# Design review: a minibinder for aminodeoxychorismate lyase

The target is aminodeoxychorismate lyase from Actinomycetes, possibly a single domain of it: MSALLVVVVSAEGRAPAVVGVDEPVVAADDLGLTRGDGCFEGLRLVRGAAGAPGAVTVPNLEAHLARLQRSARSLDLPDDPAPWARALDAAAQQWAEGHPEHHEAAVKLSVTRGRPAPAGEAPQPTVLVTVSALDAGSSRARRDGVSVASMTRGYGPEAFAGAPWLLGGVKTLSYAVHTAAQREAARRGADDALFTAADGSLLEAPTASVLWVPGPGELRTVAQGDNGILGSTTQHLLFDRARRAGWRAEETDGTLADLRAAQVVLLTSAVRGPVRVVRLDGEPVSQHPAAASLTAELQELAGF

The starting binder has 65 residues: MSKDDDSPLSEEAILVVLKIKLRSKFGGKDYDSDEAYAVIDELLPDESEEVKKEVLKKYEEFLKQ

The predicted pose of the binder on its target:
Amino acid sequence: MSALLVVVVSAEGRAPAVVGVDEPVVAADDLGLTRGDGCFEGLRLVRGAAGAPGAVTVPNLEAHLARLQRSARSLDLPDDPAPWARALDAAAQQWAEGHPEHHEAAVKLSVTRGRPAPAGEAPQPTVLVTVSALDAGSSRARRDGVSVASMTRGYGPEAFAGAPWLLGGVKTLSYAVHTAAQREAARRGADDALFTAADGSLLEAPTASVLWVPGPGELRTVAQGDNGILGSTTQHLLFDRARRAGWRAEETDGTLADLRAAQVVLLTSAVRGPVRVVRLDGEPVSQHPAAASLTAELQELAGF
Amino acid sequence: MSKDDDSPLSEEAILVVLKIKLRSKFGGKDYDSDEAYAVIDELLPDESEEVKKEVLKKYEEFLKQ
């Protein structure tokens, strides 16, 4: 369990404010709480990456704000990123000044629909930024890899076609299915879940994209589209950098058999970065002799 | 505010992002207008030189607050 280090909140039209980490910050009728009606971004703070004393980097900041803007737009929420950027800036500054012992931290930037608006009035979102210590599990996963258990998402690979109300590709606060899947993976002795569509085609992990290296210099991930998976900011950054480094990086359809045949299988997310999958459904994967060196190369390209 | 569908950020959002990026790069050390412009150029690679210079002017005003 990671320590909560900084909390910044903006609600009911107020400017962002740093508050005590134990202070209650969400109204009991906030629709983010009562309905999961909102969106979020997970990102990180890194100390000293720029080399100047007191420097704090927010990796991939523009991509995170752009994705949050698309999520807010899909939810018919105000989509001006200025309030979000202000809250994030306040949180980063408080962390930089108050927590010098931490080199890295996890950030969750959440935007809710707020409290129910009076008829005819625009929503007044709650903006909430939390900064938490990076947990030891993330460091272990980067070093040692993770195990995954596959399970169905229950829908076909085109379930989101023509159905914008299903919110495919939108990072909503409605994460109960994702956390239930992670609990089921734990019951099976795995570190995380990996979703497949009803026809067995690959989708994504609850909080990460899946990547695989089918052969030398080849990098793959599942194509976003009518399957409703999230467009991953870390995967996009990694693929751009890998291409410049000579990789053939492509988005395509995939199967569990593709993962079992791959030289290395990875999960990737904005806080943890790329991590090697060492077991899939109890069986070893990523068994190529180069798997560890390929993982390290891809981690470095992603900025981890 | 611009109505261009290609613009990723509002003017105020751009200024706050610049503050974050300049703090990341310089960590509280002084920097000159050319150094700030370089960060603006990276952030807004598709904008005209005139727009980037206006952003720099507005950023310098933003810092006085």

The site spans two target helices and nearby loops. Nonpolar L61, L65, P81, A85 and L88 lie among acidic E62, D80 and D89 and basic R70, R73 and R86. The binder meets it mainly through its first helix, helped by the preceding loop and its second helix. All structures here come from models, and the effects on binding are predicted from those interfaces, not measured.

## L9W

Binder L9, in the loop before the first helix, rests against target P81. With tryptophan here, the variant outperforms the starting design by a wide margin in silico and becomes the parent sequence.

W9 keeps the contact with target P81, extends to E62 and L65, and hydrogen bonds to Q69. The larger ring probably bridges the two target helices where leucine cannot, and it brings a polar NH.

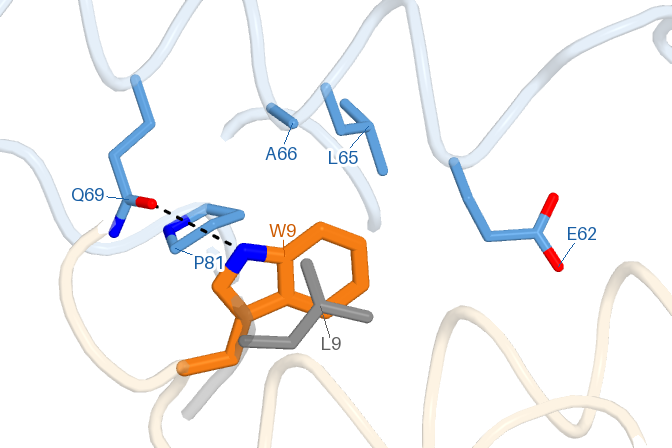
L9W beside target E62, L65, Q69 and P81, with the old side chain gray, the new one orange and target residues blue. The close-ups each come from a single predicted structure, whose polar contacts are dashed; the text counts only contacts that most of the models share.

## D5Q

In the same loop, binder D5 makes a backbone hydrogen bond with target R73. Glutamine performs about as well in silico, and the parent sequence stands.

Q5 has no lasting target contact, while binder M1 settles against target E62. The lost bond may be worth little, or the new contact may offset it.

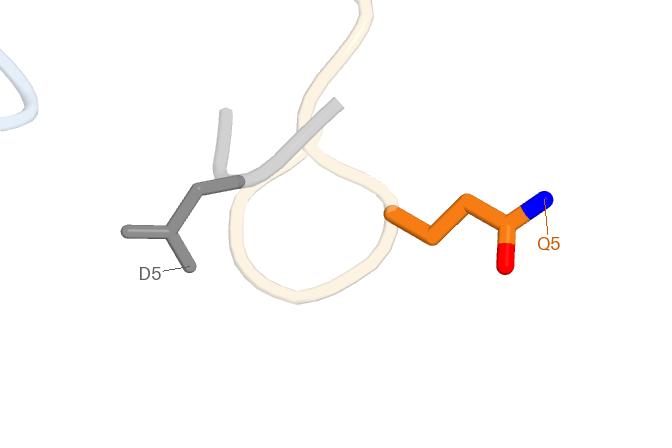
D5Q, with the old binder laid onto the new pose and no target residue near enough to draw.

## I20M and L43F

Binder I20, on the first helix, contacts target L61 and D89, and binder L43, on the second, contacts target E62. Together the changes outperform the parent sequence in silico, and both are kept.

M20 additionally reaches target L88, while F43 stays against target E62. Binder S24 now nestles against target T57 and binder G28 forms a backbone hydrogen bond with target P53, though W9 loses its bond to target Q69. Flexible methionine may fill the nonpolar patch better, but this variant cannot separate the two changes.

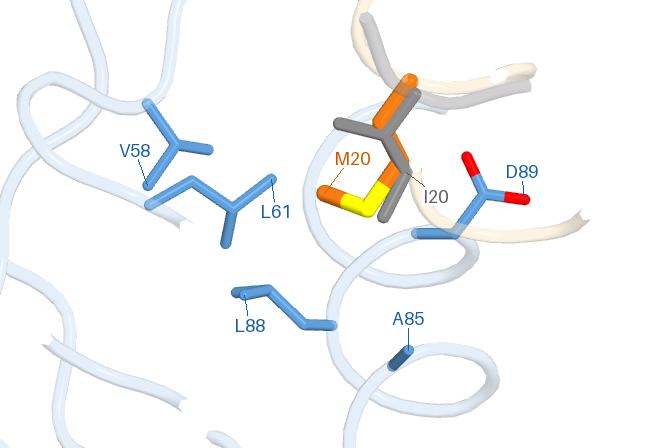
I20M among target V58, L61, A85, L88 and D89.

## S2I and D6G

Binder S2 has no stable partner, whereas D6 lies against target R70 and forms a salt bridge with it. The variant roughly matches the parent sequence in silico and is set aside.

I2 only grazes target E62, G6 loses hold of the target, and W9 regains its bond to target Q69. The D6 salt bridge appears dispensable in this setting.

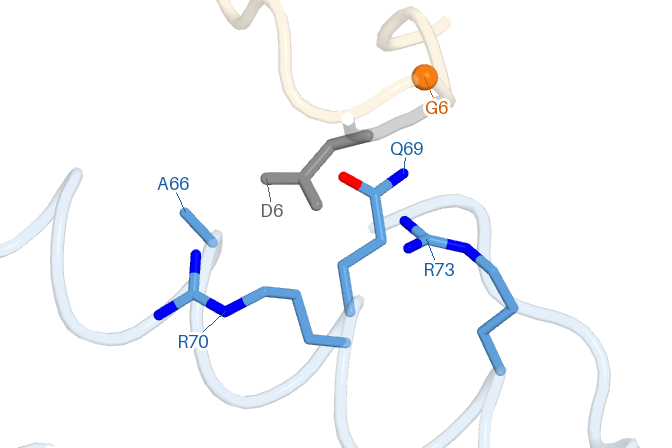
D6G near target A66, Q69, R70 and R73.

## D6P, S10E and E12M

Binder D6 pairs with target R70, S10 hydrogen bonds to target D80, and E12 contacts target A82 and forms a salt bridge with R86. In silico, this combination underperforms badly and is dropped.

The variant cannot be placed reliably, so its contacts are unknown. Removing two salt bridges while putting an acid near target D80 is a plausible cause.

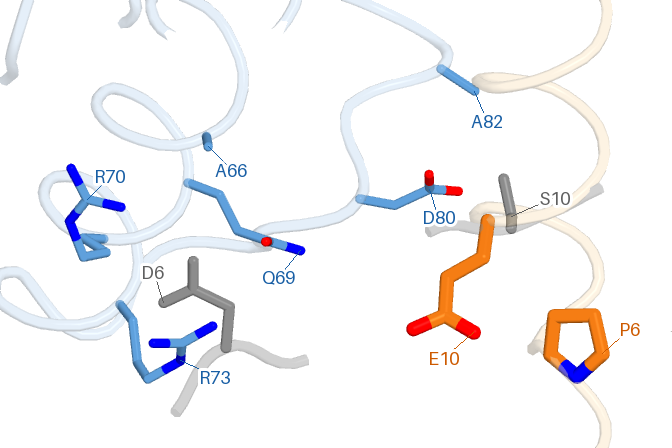
S10E and D6P laid onto the earlier pose, with target R70, R73, D80 and A82.

## E12Y, G27L and F43K

Binder E12 pairs with target R86, loop residue G27 skims the target loop from A52 to A55, and F43 leans on target E62. The variant heavily underperforms the parent sequence in silico and is discarded.

Again no dependable pose emerges. The lost salt bridge, a bulky replacement for glycine and the missing aromatic ring could each contribute.

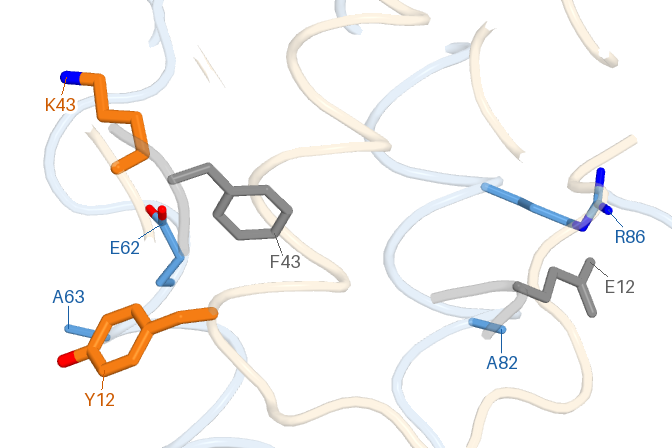
E12Y and F43K laid onto the earlier pose, with target E62, A63, A82 and R86.

## D4V and D5Q

Binder D4 makes no persistent contact, and D5 now only brushes target R73. The computed result is level with the parent sequence, which stays.

V4 lightly touches target R70 and R73, Q5 makes a backbone hydrogen bond with that R73, and W9 bonds to target Q69 again. These additions seem to bring little net benefit.

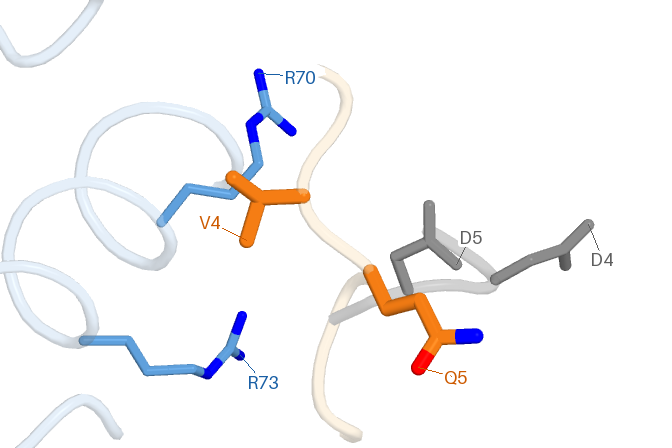
D5Q and D4V beside target R70 and R73.

## S2I, D4V and S7E

Binder S2 and D4 lack steady partners, while S7 hydrogen bonds to target R73 and D79 and has a backbone bond with Q69. This variant outperforms the parent sequence in silico, and all three changes carry forward.

E7 lies along target A66, Q69 and R70, forming salt bridges with R70 and R73. V4 meets target E62, and I2 remains free. Binder D5 contacts target A66 and takes over from D6 in pairing with target R70. Binder P8 gains a backbone bond with target Q69, while E12 loses its packing against target R86.

An acid facing two arginines is an attractive explanation, especially since S2I and D4V each appear in earlier neutral variants. However, S7E is never tested alone.

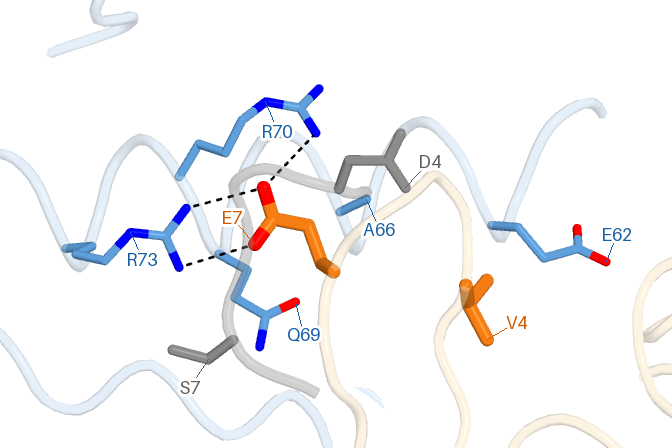
S7E and D4V with target E62, Q69, R70 and R73, the old binder laid onto the new pose.

## A13N

Binder A13, on the first helix, sits against target P81 and A82. Asparagine underperforms in silico, so alanine stays.

N13 touches the same residues, but binder V17 loses target L61. A larger, polar side chain probably fits this close approach poorly and nudges the helix.

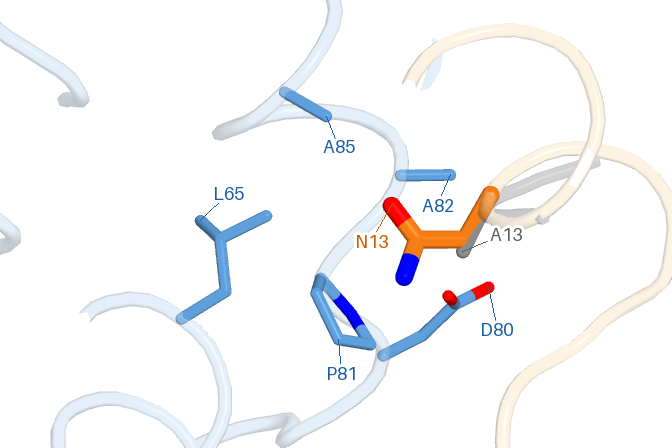
A13N among target L65, P81, A82 and A85.

## P8V, G27N and F43K

Binder P8 has a backbone bond with target Q69, G27 skims target P53 to A55, and F43 rests on target E62. The variant underperforms by a large margin in silico and is not kept.

V8 preserves the bond, and N27 bonds to the backbone of target P53 and contacts A55. K43 scarcely reaches target E62 despite its opposite charge. Binder W9, V17 and S24 gain contacts, while K19 loses packing against target D89. Both variants containing F43K fare poorly, which casts suspicion on the loss of the ring without isolating it.

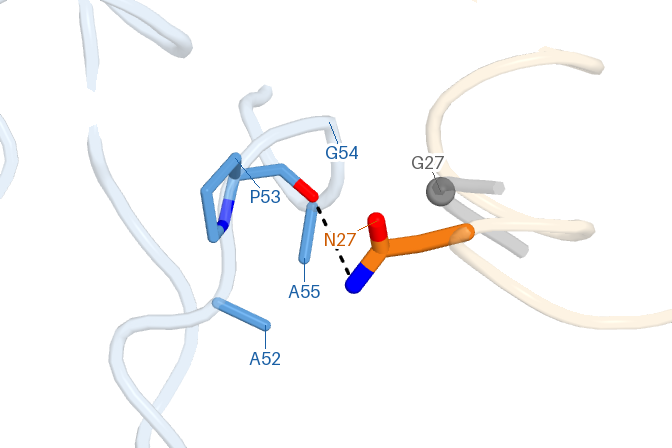
G27N beside target A52, P53, G54 and A55.

## R23I and S24F

Late in the first helix, binder R23 forms a salt bridge with target D89, and S24 touches and hydrogen bonds to target T57. The pair underperforms the parent sequence in silico and is rejected.

I23 merely grazes target Q93, and F24 lies on target V56 and A92. Binder M20 gains target A85, but V17 and K19 lose packing against target L61 and D89, respectively. The added nonpolar contact apparently fails to repay the lost polar interactions.

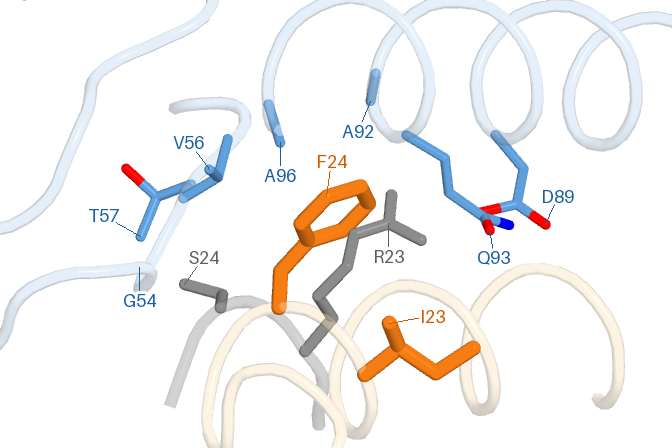
S24F and R23I near target V56, T57, D89, A92 and Q93.

## E7Q and M20L

Binder E7 pairs with target R70 and R73, and M20 contacts target L61, L88 and D89. In silico the variant underperforms, leaving the parent sequence in place.

Q7 keeps its packing but trades the salt bridges for a hydrogen bond to target R73. L20 falls short of target L88, and binder W9 loses target E62. Lost charge, lost reach or both may be responsible.

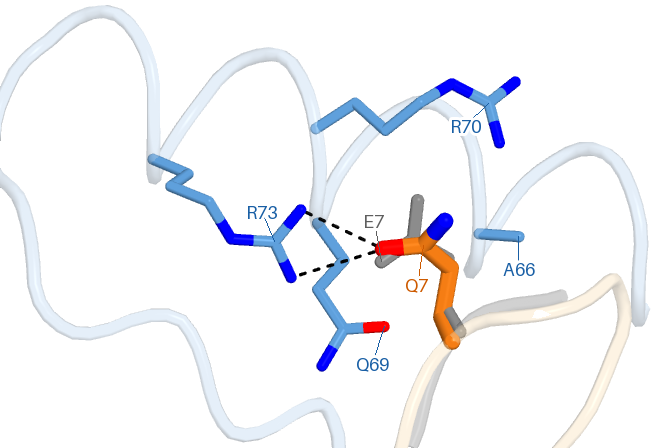
E7Q beside target A66, Q69, R70 and R73.

## F43E

Binder F43 holds its ring against target E62. Glutamate here sharply underperforms in silico, and phenylalanine is retained.

E43 puts a negative charge close to target E62. Binder K21 no longer lies against that residue, although V17 now does, and binder E7 loses target A66. Repulsion probably compounds the loss of the ring.

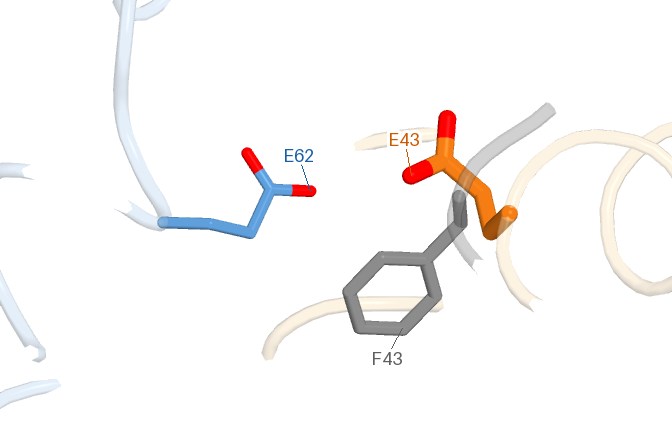
F43E next to target E62.

## S10N

Binder S10, just before the first helix, hydrogen bonds to target D80. Asparagine performs on a par with serine in silico and is not adopted.

N10 also bonds to target D80, suggesting that either small, neutral donor serves.

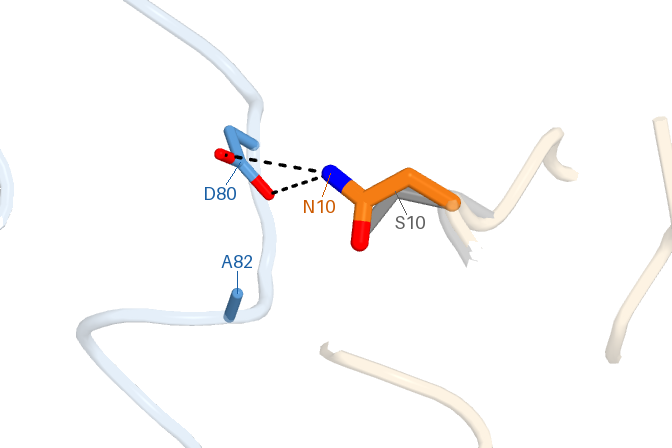
S10N beside target D80 and A82.

## The final design and what the target favors

The best design combines S2I, D4V, S7E, L9W, I20M and L43F: MIKVDDEPWSEEAILVVLKMKLRSKFGGKDYDSDEAYAVIDEFLPDESEEVKKEVLKKYEEFLKQ

It far outperforms the starting binder in silico, and its interface is predicted with confidence.

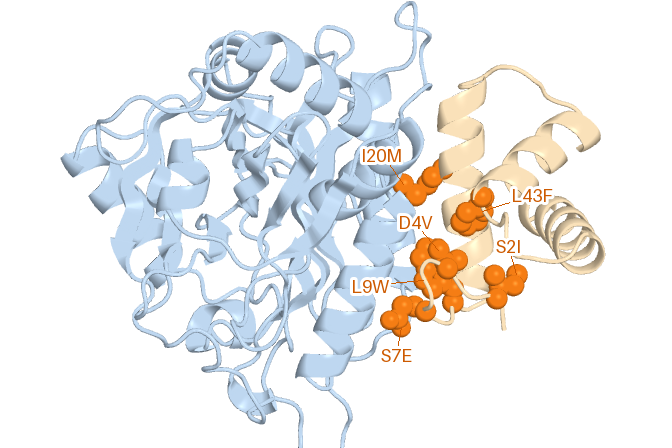
The final complex, with the target pale blue, the binder pale orange and changed side chains as orange spheres.

The predictions favor tryptophan at binder position 9, spanning target E62, L65 and P81; this is the clearest single gain. They also favor small A13 against target P81 and A82. With evidence mostly from combined changes, they support methionine at 20 reaching target L88, phenylalanine at 43 against target E62, and an acid at 7 facing target R70 and R73.

Around these, the favored design keeps a neutral donor at binder position 10 for target D80, E12 for target R86, K19 and R23 for target D89, and S24 for target T57. Binder positions 2, 4 and 5 appear tolerant. The predictions argue against a larger polar residue at 13, an acid at 43 and possibly lysine there too, and exchanging the polar pair at 23 and 24 for hydrophobic bulk.